Designing a nanobody against gluconolactonase

The starting design is a 125-residue nanobody that the model cannot place with confidence on its target, gluconolactonase from Zymomonas mobilis.

Target: NGSTIGKITKFSPRLDAILDVSTPIEVIASDIQWSEGPVWVKNGNFLLFSDPPANIMRKWTPDAGVSIFLKPSGHAEPIPAGQFREPGSNGMKVGPDGKIWVADSGTRAIMKVDPVTRQRSVVVDNYKGKRFNSPNDLFFSKSGAVYFTDPPYGLTNLDESDIKEMNYNGVFRLSPDGRLDLIEAGLSRPNGLALSPDETKLYVSNSDRASPNIWVYSLDSNGLPTSRTLLRNFRKEYFDQGLAGLPDGMNIDKQGNLFASAPGGIYIFAPDGECLGLISGNPGQPLSNCCFGEKGQTLFISASHNVVRVRTKTFG

Starting nanobody: QVQLQESGGGLVQPGSSLRLSCAASGFTFSSYYMHWVRQAPGKGPEWVSSISYSGSTTNYATSVKGRFSISRDNPSKTLYLQMNSLRPEDSAVYYCARESGYDWFESGSYYFDSRGQGTQVTVSS

Structure prediction before any mutation:
Amino acid sequence: NGSTIGKITKFSPRLDAILDVSTPIEVIASDIQWSEGPVWVKNGNFLLFSDPPANIMRKWTPDAGVSIFLKPSGHAEPIPAGQFREPGSNGMKVGPDGKIWVADSGTRAIMKVDPVTRQRSVVVDNYKGKRFNSPNDLFFSKSGAVYFTDPPYGLTNLDESDIKEMNYNGVFRLSPDGRLDLIEAGLSRPNGLALSPDETKLYVSNSDRASPNIWVYSLDSNGLPTSRTLLRNFRKEYFDQGLAGLPDGMNIDKQGNLFASAPGGIYIFAPDGECLGLISGNPGQPLSNCCFGEKGQTLFISASHNVVRVRTKTFG
Amino acid sequence: QVQLQESGGGLVQPGSSLRLSCAASGFTFSSYYMHWVRQAPGKGPEWVSSISYSGSTTNYATSVKGRFSISRDNPSKTLYLQMNSLRPEDSAVYYCARESGYDWFESGSYYFDSRGQGTQVTVSS
């Protein structure tokens, strides 16, 4: 039974090349504790998404609906009392090795999961001998480097966590040869991230209500940031309009249009920075992250207790 | 116009059971996640349990898991909390609450736009 939510708002006629505003926002999963980090697994044609507070990674197909793929998805049970707000996995991507790479908030690591055997292994869990906080999201370059964010959201008391070892919340780049670089240490709440298709830009969201920004970093030929500019500040949307959410997950289509979570829903930005449209949930319902799937023209969106999908004209 | 009214509290001994009810009116009950929250004297509110739209998914605070059971009956617009093996530390005013959001980014707490007046549960030894 295909219920729908929300609405799509057009801010520019350029949105017409990306999606039809009358396209329904279809509910494909309900009764989720908190949906996050969707990823489409092309080899097998299914969606995975995280339920971080439940410590479950869930699978969806149109024929079977929702099932458990991994439990626990993150921290092994029993969970140490009082140490974790969110013991589960969060952001996920299919890596160049065909495995599911996971920003694993509860395990405090970048993990990978074999999609057939479901075996988990650690990719990286520390920088210069200090454990990560609670990785949240990740994005691959074409060369196989992975960028990821390390905010404290998985940890009880956030920045004041008794187990936090770093005095910053980093953005990192792990090269294919295993070199790990801290590329940004100054954001209070780094969260979602994406690369432009030509990899000259890295987009990073900051989920802090005092500084609810999406930043654009210019990258050099080694994939390292050389400067940054502000794409958008969302203080008005958060404080004045009371819209749900903060800058969160994001993804990008083949044309370089950015699909970014922020107060109000998923905003669509052209490569030149023009905001083209907004996909919104019901009032008060945040849309936290998204991915393209199926044949590239379905945008799957994590929407609090739901997972939804939107048909696009563009390809992810 | 949203109304939530809790009942079923009382004074009981440790190890006893109680069943709380919450009658809802003024909104489409089946369209909302519902919660139980409790507050002991001199303490802040403590989240206890949540239940999904259909009732198929339930969640519990670690302090009550295995002892408490949340349920709902959508046709009668009623939320329940079955409390077994009660302990003195379960003593509190219990509120049913309608979820309006979740603060993932800051408090890690649910937002509630409505709650009832509460029902007192006292477990004395």

All structures and outcomes here are a model's predictions, unverified by experiment. Residues are numbered sequentially along each chain, not by an antibody scheme. Each candidate is made from, and compared with, the best design so far, called the template.

What happens with N59G in the binding loop CDR2, plus F105Y and S107Q in CDR3?

Result: Predicted binding is equally poor, and the starting design remains the template. Neither has a reliable placement, so there are no contacts to compare.

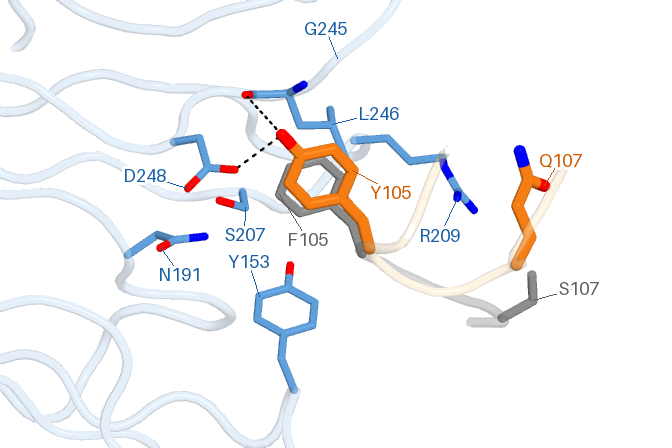
F105Y and S107Q near target Tyr153, Arg209 and Asp248, with old side chains gray, new ones orange and target residues blue. Throughout, dashed lines are the polar contacts of just the one model drawn; a bond that most other predictions lack is treated as absent in the text.

What about Y33W in CDR1, T57S in CDR2, and Y111T and S114Y in CDR3?

Result: This candidate is predicted to bind far better and becomes the template. The binder now has a defined position, with its Trp33 lying against target Asp31, Ile32, Gln33 and His305 and hydrogen bonding to the histidine. Binder Ser57 grazes target Asp31, while positions 111 and 114 make no lasting contact. The broad indole ring is a plausible anchor, though the four edits are not separated.

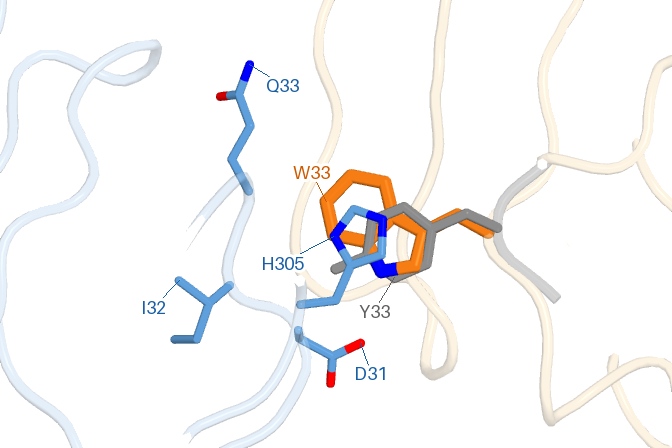
Y33W beside target Asp31, Ile32, Gln33 and His305.

How do two amides fare, W33Q in CDR1 and E99N in CDR3?

Result: The pair is predicted to destabilize the complex greatly and is dropped. In the template, binder Trp33 and Glu99 both touch and hydrogen bond to target His305. With the ring and the charge gone, the binder has no dependable placement.

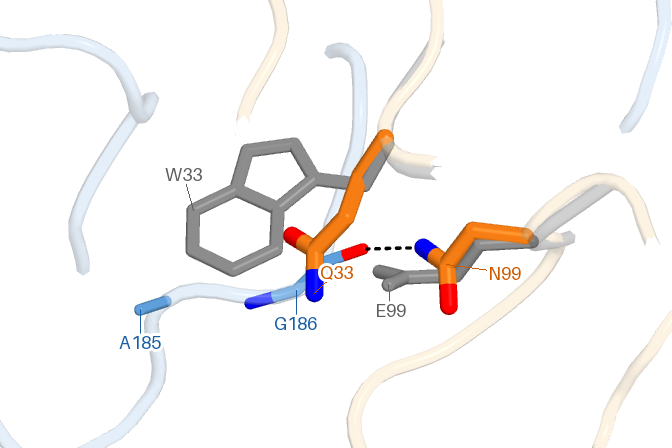
W33Q and E99N near target Ala185 and Gly186, with the old binder laid onto the new pose.

What does a positive charge do in CDR3, through F105K?

Result: Predicted binding is about the same, and the template stays. Binder Phe105 rests against target Tyr153, Ser207, Gly245, Leu246 and Asp248. Lysine keeps only Leu246 of these, hydrogen bonds to target Tyr238, and approaches the positive target Arg209. Contacts also shift elsewhere, so gains and losses may cancel.

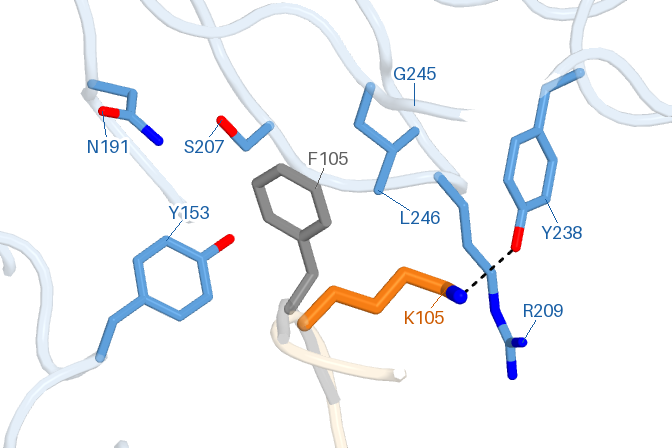
F105K among target Tyr153, Arg209, Tyr238 and Leu246.

And if CDR3 takes W104R and T111Y?

Result: The modelled interface improves, and both edits carry forward. Binder Trp104 touched target Tyr153 and hydrogen bonded to target Glu86. Arginine keeps the backbone hydrogen bond to target Arg85, lies against target Trp34, and forms salt bridges with target Glu36 and Glu86. Position 111 has no stable contact, so matching this acidic pair is the likelier explanation.

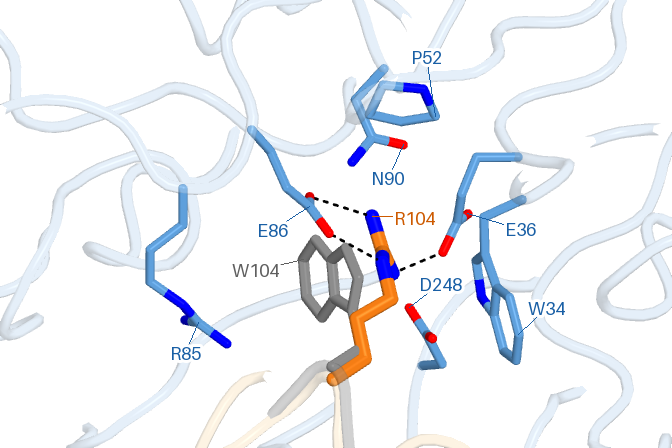
W104R with target Trp34, Glu36, Arg85 and Glu86.

What follows from W33N together with S54K, G55T and N59T in CDR2?

Result: The candidate is predicted to bind far worse and is set aside. All four replaced residues met the target's Asp31 to Gln33 loop, with binder Ser54 hydrogen bonding to Asp31. The model can no longer place the binder reliably, perhaps because so much of that grip changes at once.

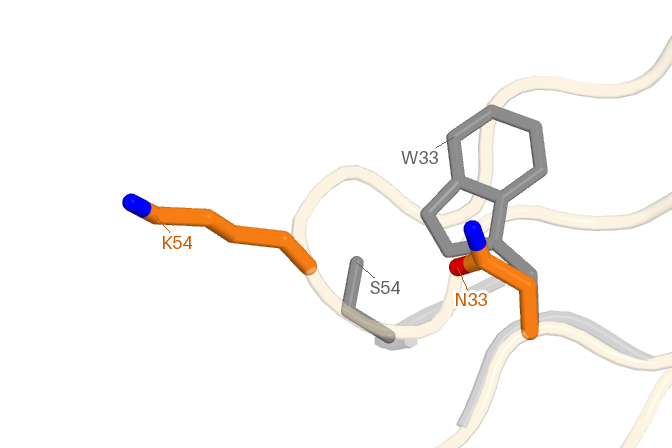
W33N and S54K, with the old binder laid onto the new pose.

How does the template respond to S31N, S50V, F105Y and E106D, spread over all three loops?

Result: These edits are predicted to stabilize the complex, giving a new template. Binder Tyr105 keeps the phenylalanine's contacts and adds a hydrogen bond to target Asp248. The shorter Asp106 forms a salt bridge with target Arg209 and no longer crowds the negative target Asp208. Binder Val50 brushes target Gln33, and Asn31 makes no steady contact. Elsewhere, binder Asn59 gains hydrogen bonds and binder Lys65 pairs with target Glu77, so the credit may be shared.

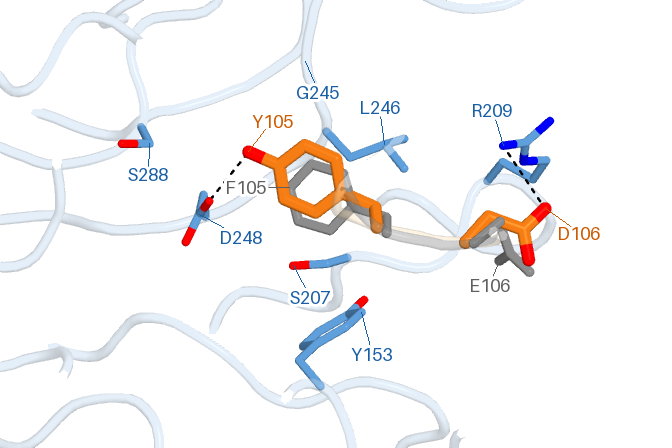
F105Y and E106D near target Tyr153, Arg209 and Asp248.

What if W33S, V50M, S52Y, S54K and D103Q arrive together?

Result: The modelled interface deteriorates sharply, and the template stands. The edits remove the Trp33 ring, two serine hydroxyls that bond to target Asp31, and binder Asp103's salt bridge with target Arg209. No trustworthy placement remains, and no single edit can be blamed.

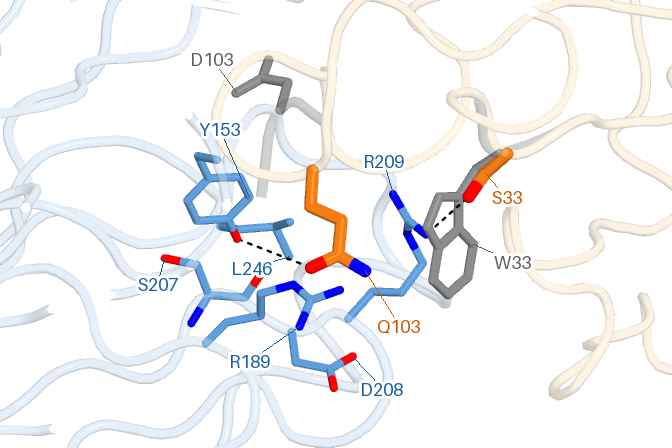
D103Q and W33S with target Tyr153, Asp208 and Arg209, the old binder laid onto the new pose.

What comes of the framework edit T62Y with D106E in CDR3?

Result: Predicted binding hardly moves, so neither is kept. Position 62 skims target Ile79 either way. Binder Glu106 holds the salt bridge to target Arg209 but nears target Asp208, while binder Asp103 loses its own bridge, apparently at little cost.

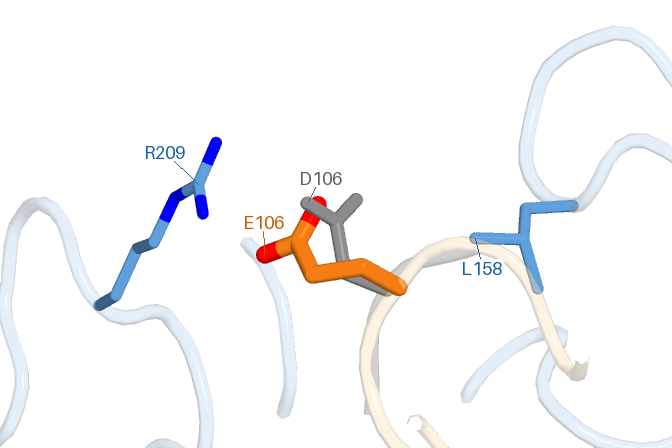
D106E beside target Leu158 and Arg209.

And if D106E is paired with S57D in CDR2?

Result: Far worse binding is predicted, and the candidate is discarded. Binder Ser57 hydrogen bonded to the backbone of target Asp31. Aspartate gives that up and, although it pairs with target Arg58, sits near the negative target Asp51. Binder positions 103 and 106 also lose their salt bridges to target Arg209. Since the previous candidate tolerates D106E, suspicion falls on S57D.

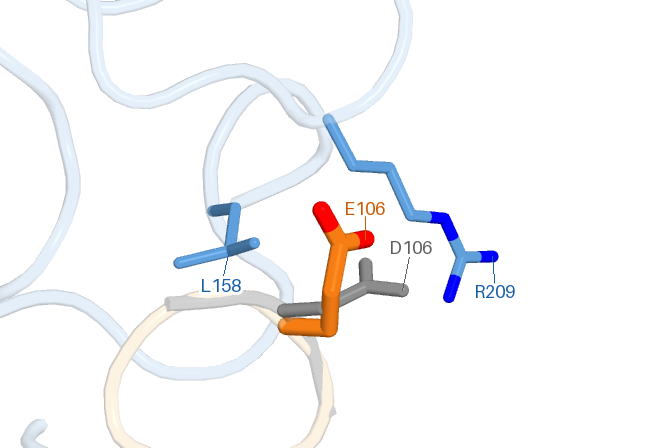
D106E with target Leu158 and Arg209.

Where do N31S, V50I, S56E, D106E and Y111T lead?

Result: The candidate is predicted to bind better and takes over as template. The larger Ile50 presses against target Gln33, which valine only brushed, and this may help. Yet binder Glu56 and Glu106 approach like charges at target Asp31 and Asp208, the salt bridges to target Arg209 disappear, and binder positions 31 and 111 have no lasting contact. The contacts do not fully explain the gain.

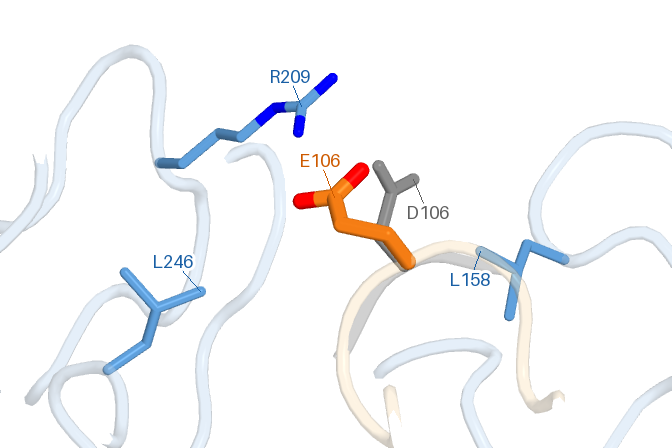
D106E near target Leu158, Arg209 and Leu246.

What is the effect of S57T with T111Y?

Result: The modelled interface is about as good as before, and the template is retained. Threonine preserves serine's hydrogen bond to the backbone of target Asp31, suggesting that either small hydroxyl side chain serves. Binder Tyr111 finds no steady partner on the target.

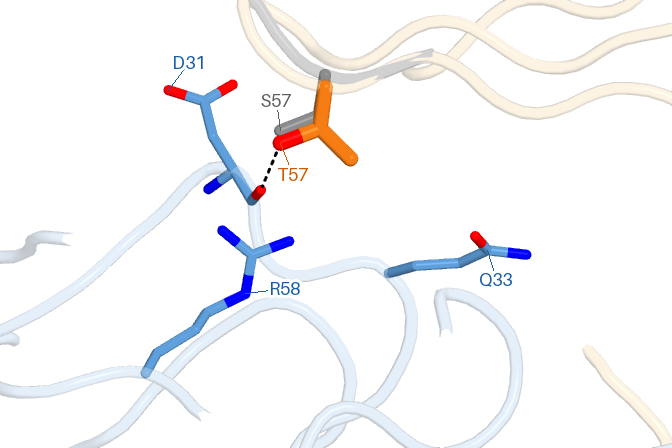
S57T beside target Asp31, Gln33 and Arg58.

How about E56S in CDR2 with T62I in the framework?

Result: Predicted stability is essentially unchanged, and neither edit is adopted. Binder Ser56 removes a like charge beside target Asp31, and Ile62 sits more snugly than threonine on target Ile79 and Ala81. Both look helpful, so the contacts leave this outcome unexplained.

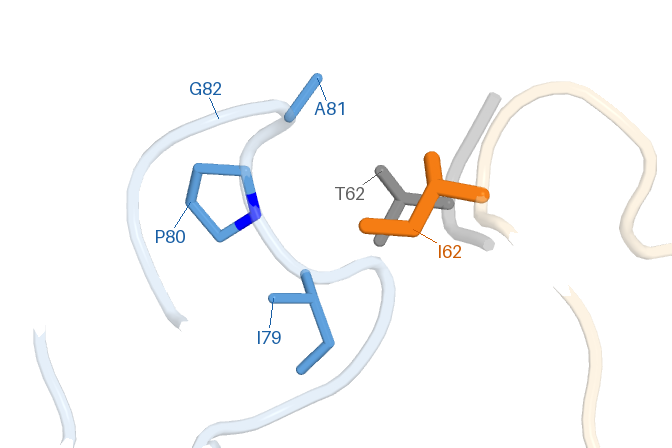
T62I with target Ile79, Pro80, Ala81 and Gly82.

What do W33Y and I50G do together?

Result: They are predicted to destabilize the complex severely and are rejected. Binder Tyr33 hydrogen bonds to the target backbone from Asp31 to Gln33, but lacks tryptophan's packing against Asp31 and Ile32. Gly50 loses touch with target Gln33, and binder Ser57 and Asn59 lose hydrogen bonds. The new polar contacts seem not to repay the lost packing.

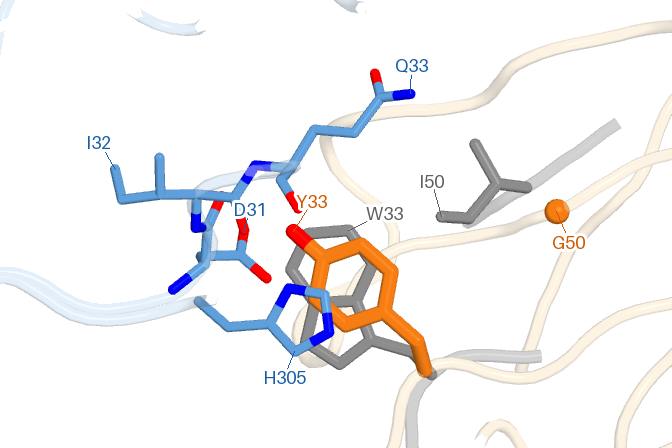
W33Y and I50G by target Asp31, Ile32, Gln33 and His305.

What happens with Y53R in CDR2 and T111Y?

Result: The modelled interface improves, and both edits are kept. Binder Tyr53 leaned on target Ser30 and Asp31, whereas Arg53 bonds to Asp31 through its backbone, as binder Ser54 again does. A positive charge may suit this acidic neighborhood, though it forms no salt bridge. Tyr111 has no stable contact and brought no gain alongside S57T, which points tentatively to Y53R.

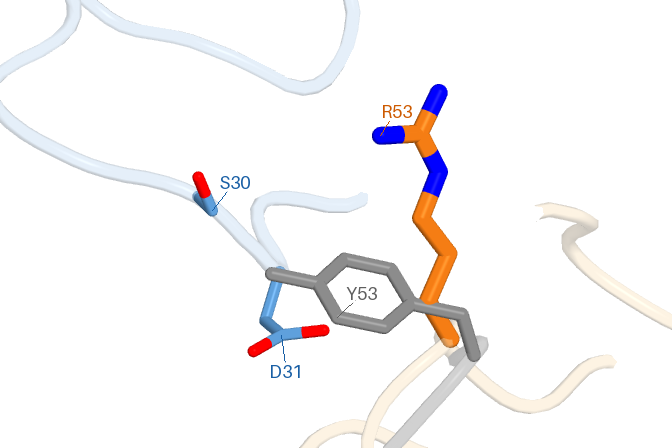
Y53R beside target Ser30 and Asp31.

This candidate is the best overall, with a confidently modelled interface and far better predicted binding than the start. It carries Y33W, S50I, Y53R, S56E, T57S, W104R, F105Y and S114Y.

Final nanobody: QVQLQESGGGLVQPGSSLRLSCAASGFTFSSYWMHWVRQAPGKGPEWVSIISRSGESTNYATSVKGRFSISRDNPSKTLYLQMNSLRPEDSAVYYCARESGYDRYESGSYYFDYRGQGTQVTVSS

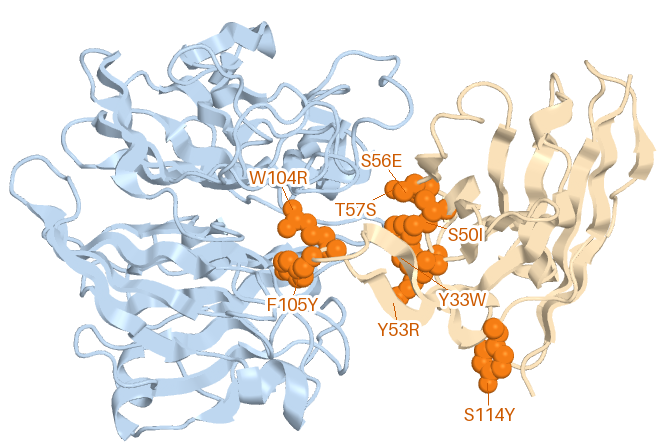
The final complex, with the target pale blue, the binder pale orange and side chains that differ from the start as orange spheres.

So what does this target want from a binder? The predictions favor a close grip on its Asp31 to Gln33 loop and His305. On the binder, that means tryptophan at 33, isoleucine at 50, small hydroxyl side chains at 52, 54 and 57, hydrogen bonds from Asn59 and Glu99, and probably arginine at 53. In CDR3, they favor arginine at 104 for target Glu36 and Glu86, and tyrosine at 105 to lie against target Tyr153 and Leu246 while bonding to Asp248.

Salt bridges to target Arg209 appear dispensable, and added bulk at binder position 62 brings no evident gain. The predictions argue against aspartate at 57, glycine at 50 and, most consistently, replacing Trp33. Every candidate that gives up that ring, always alongside other edits, is predicted to bind far worse.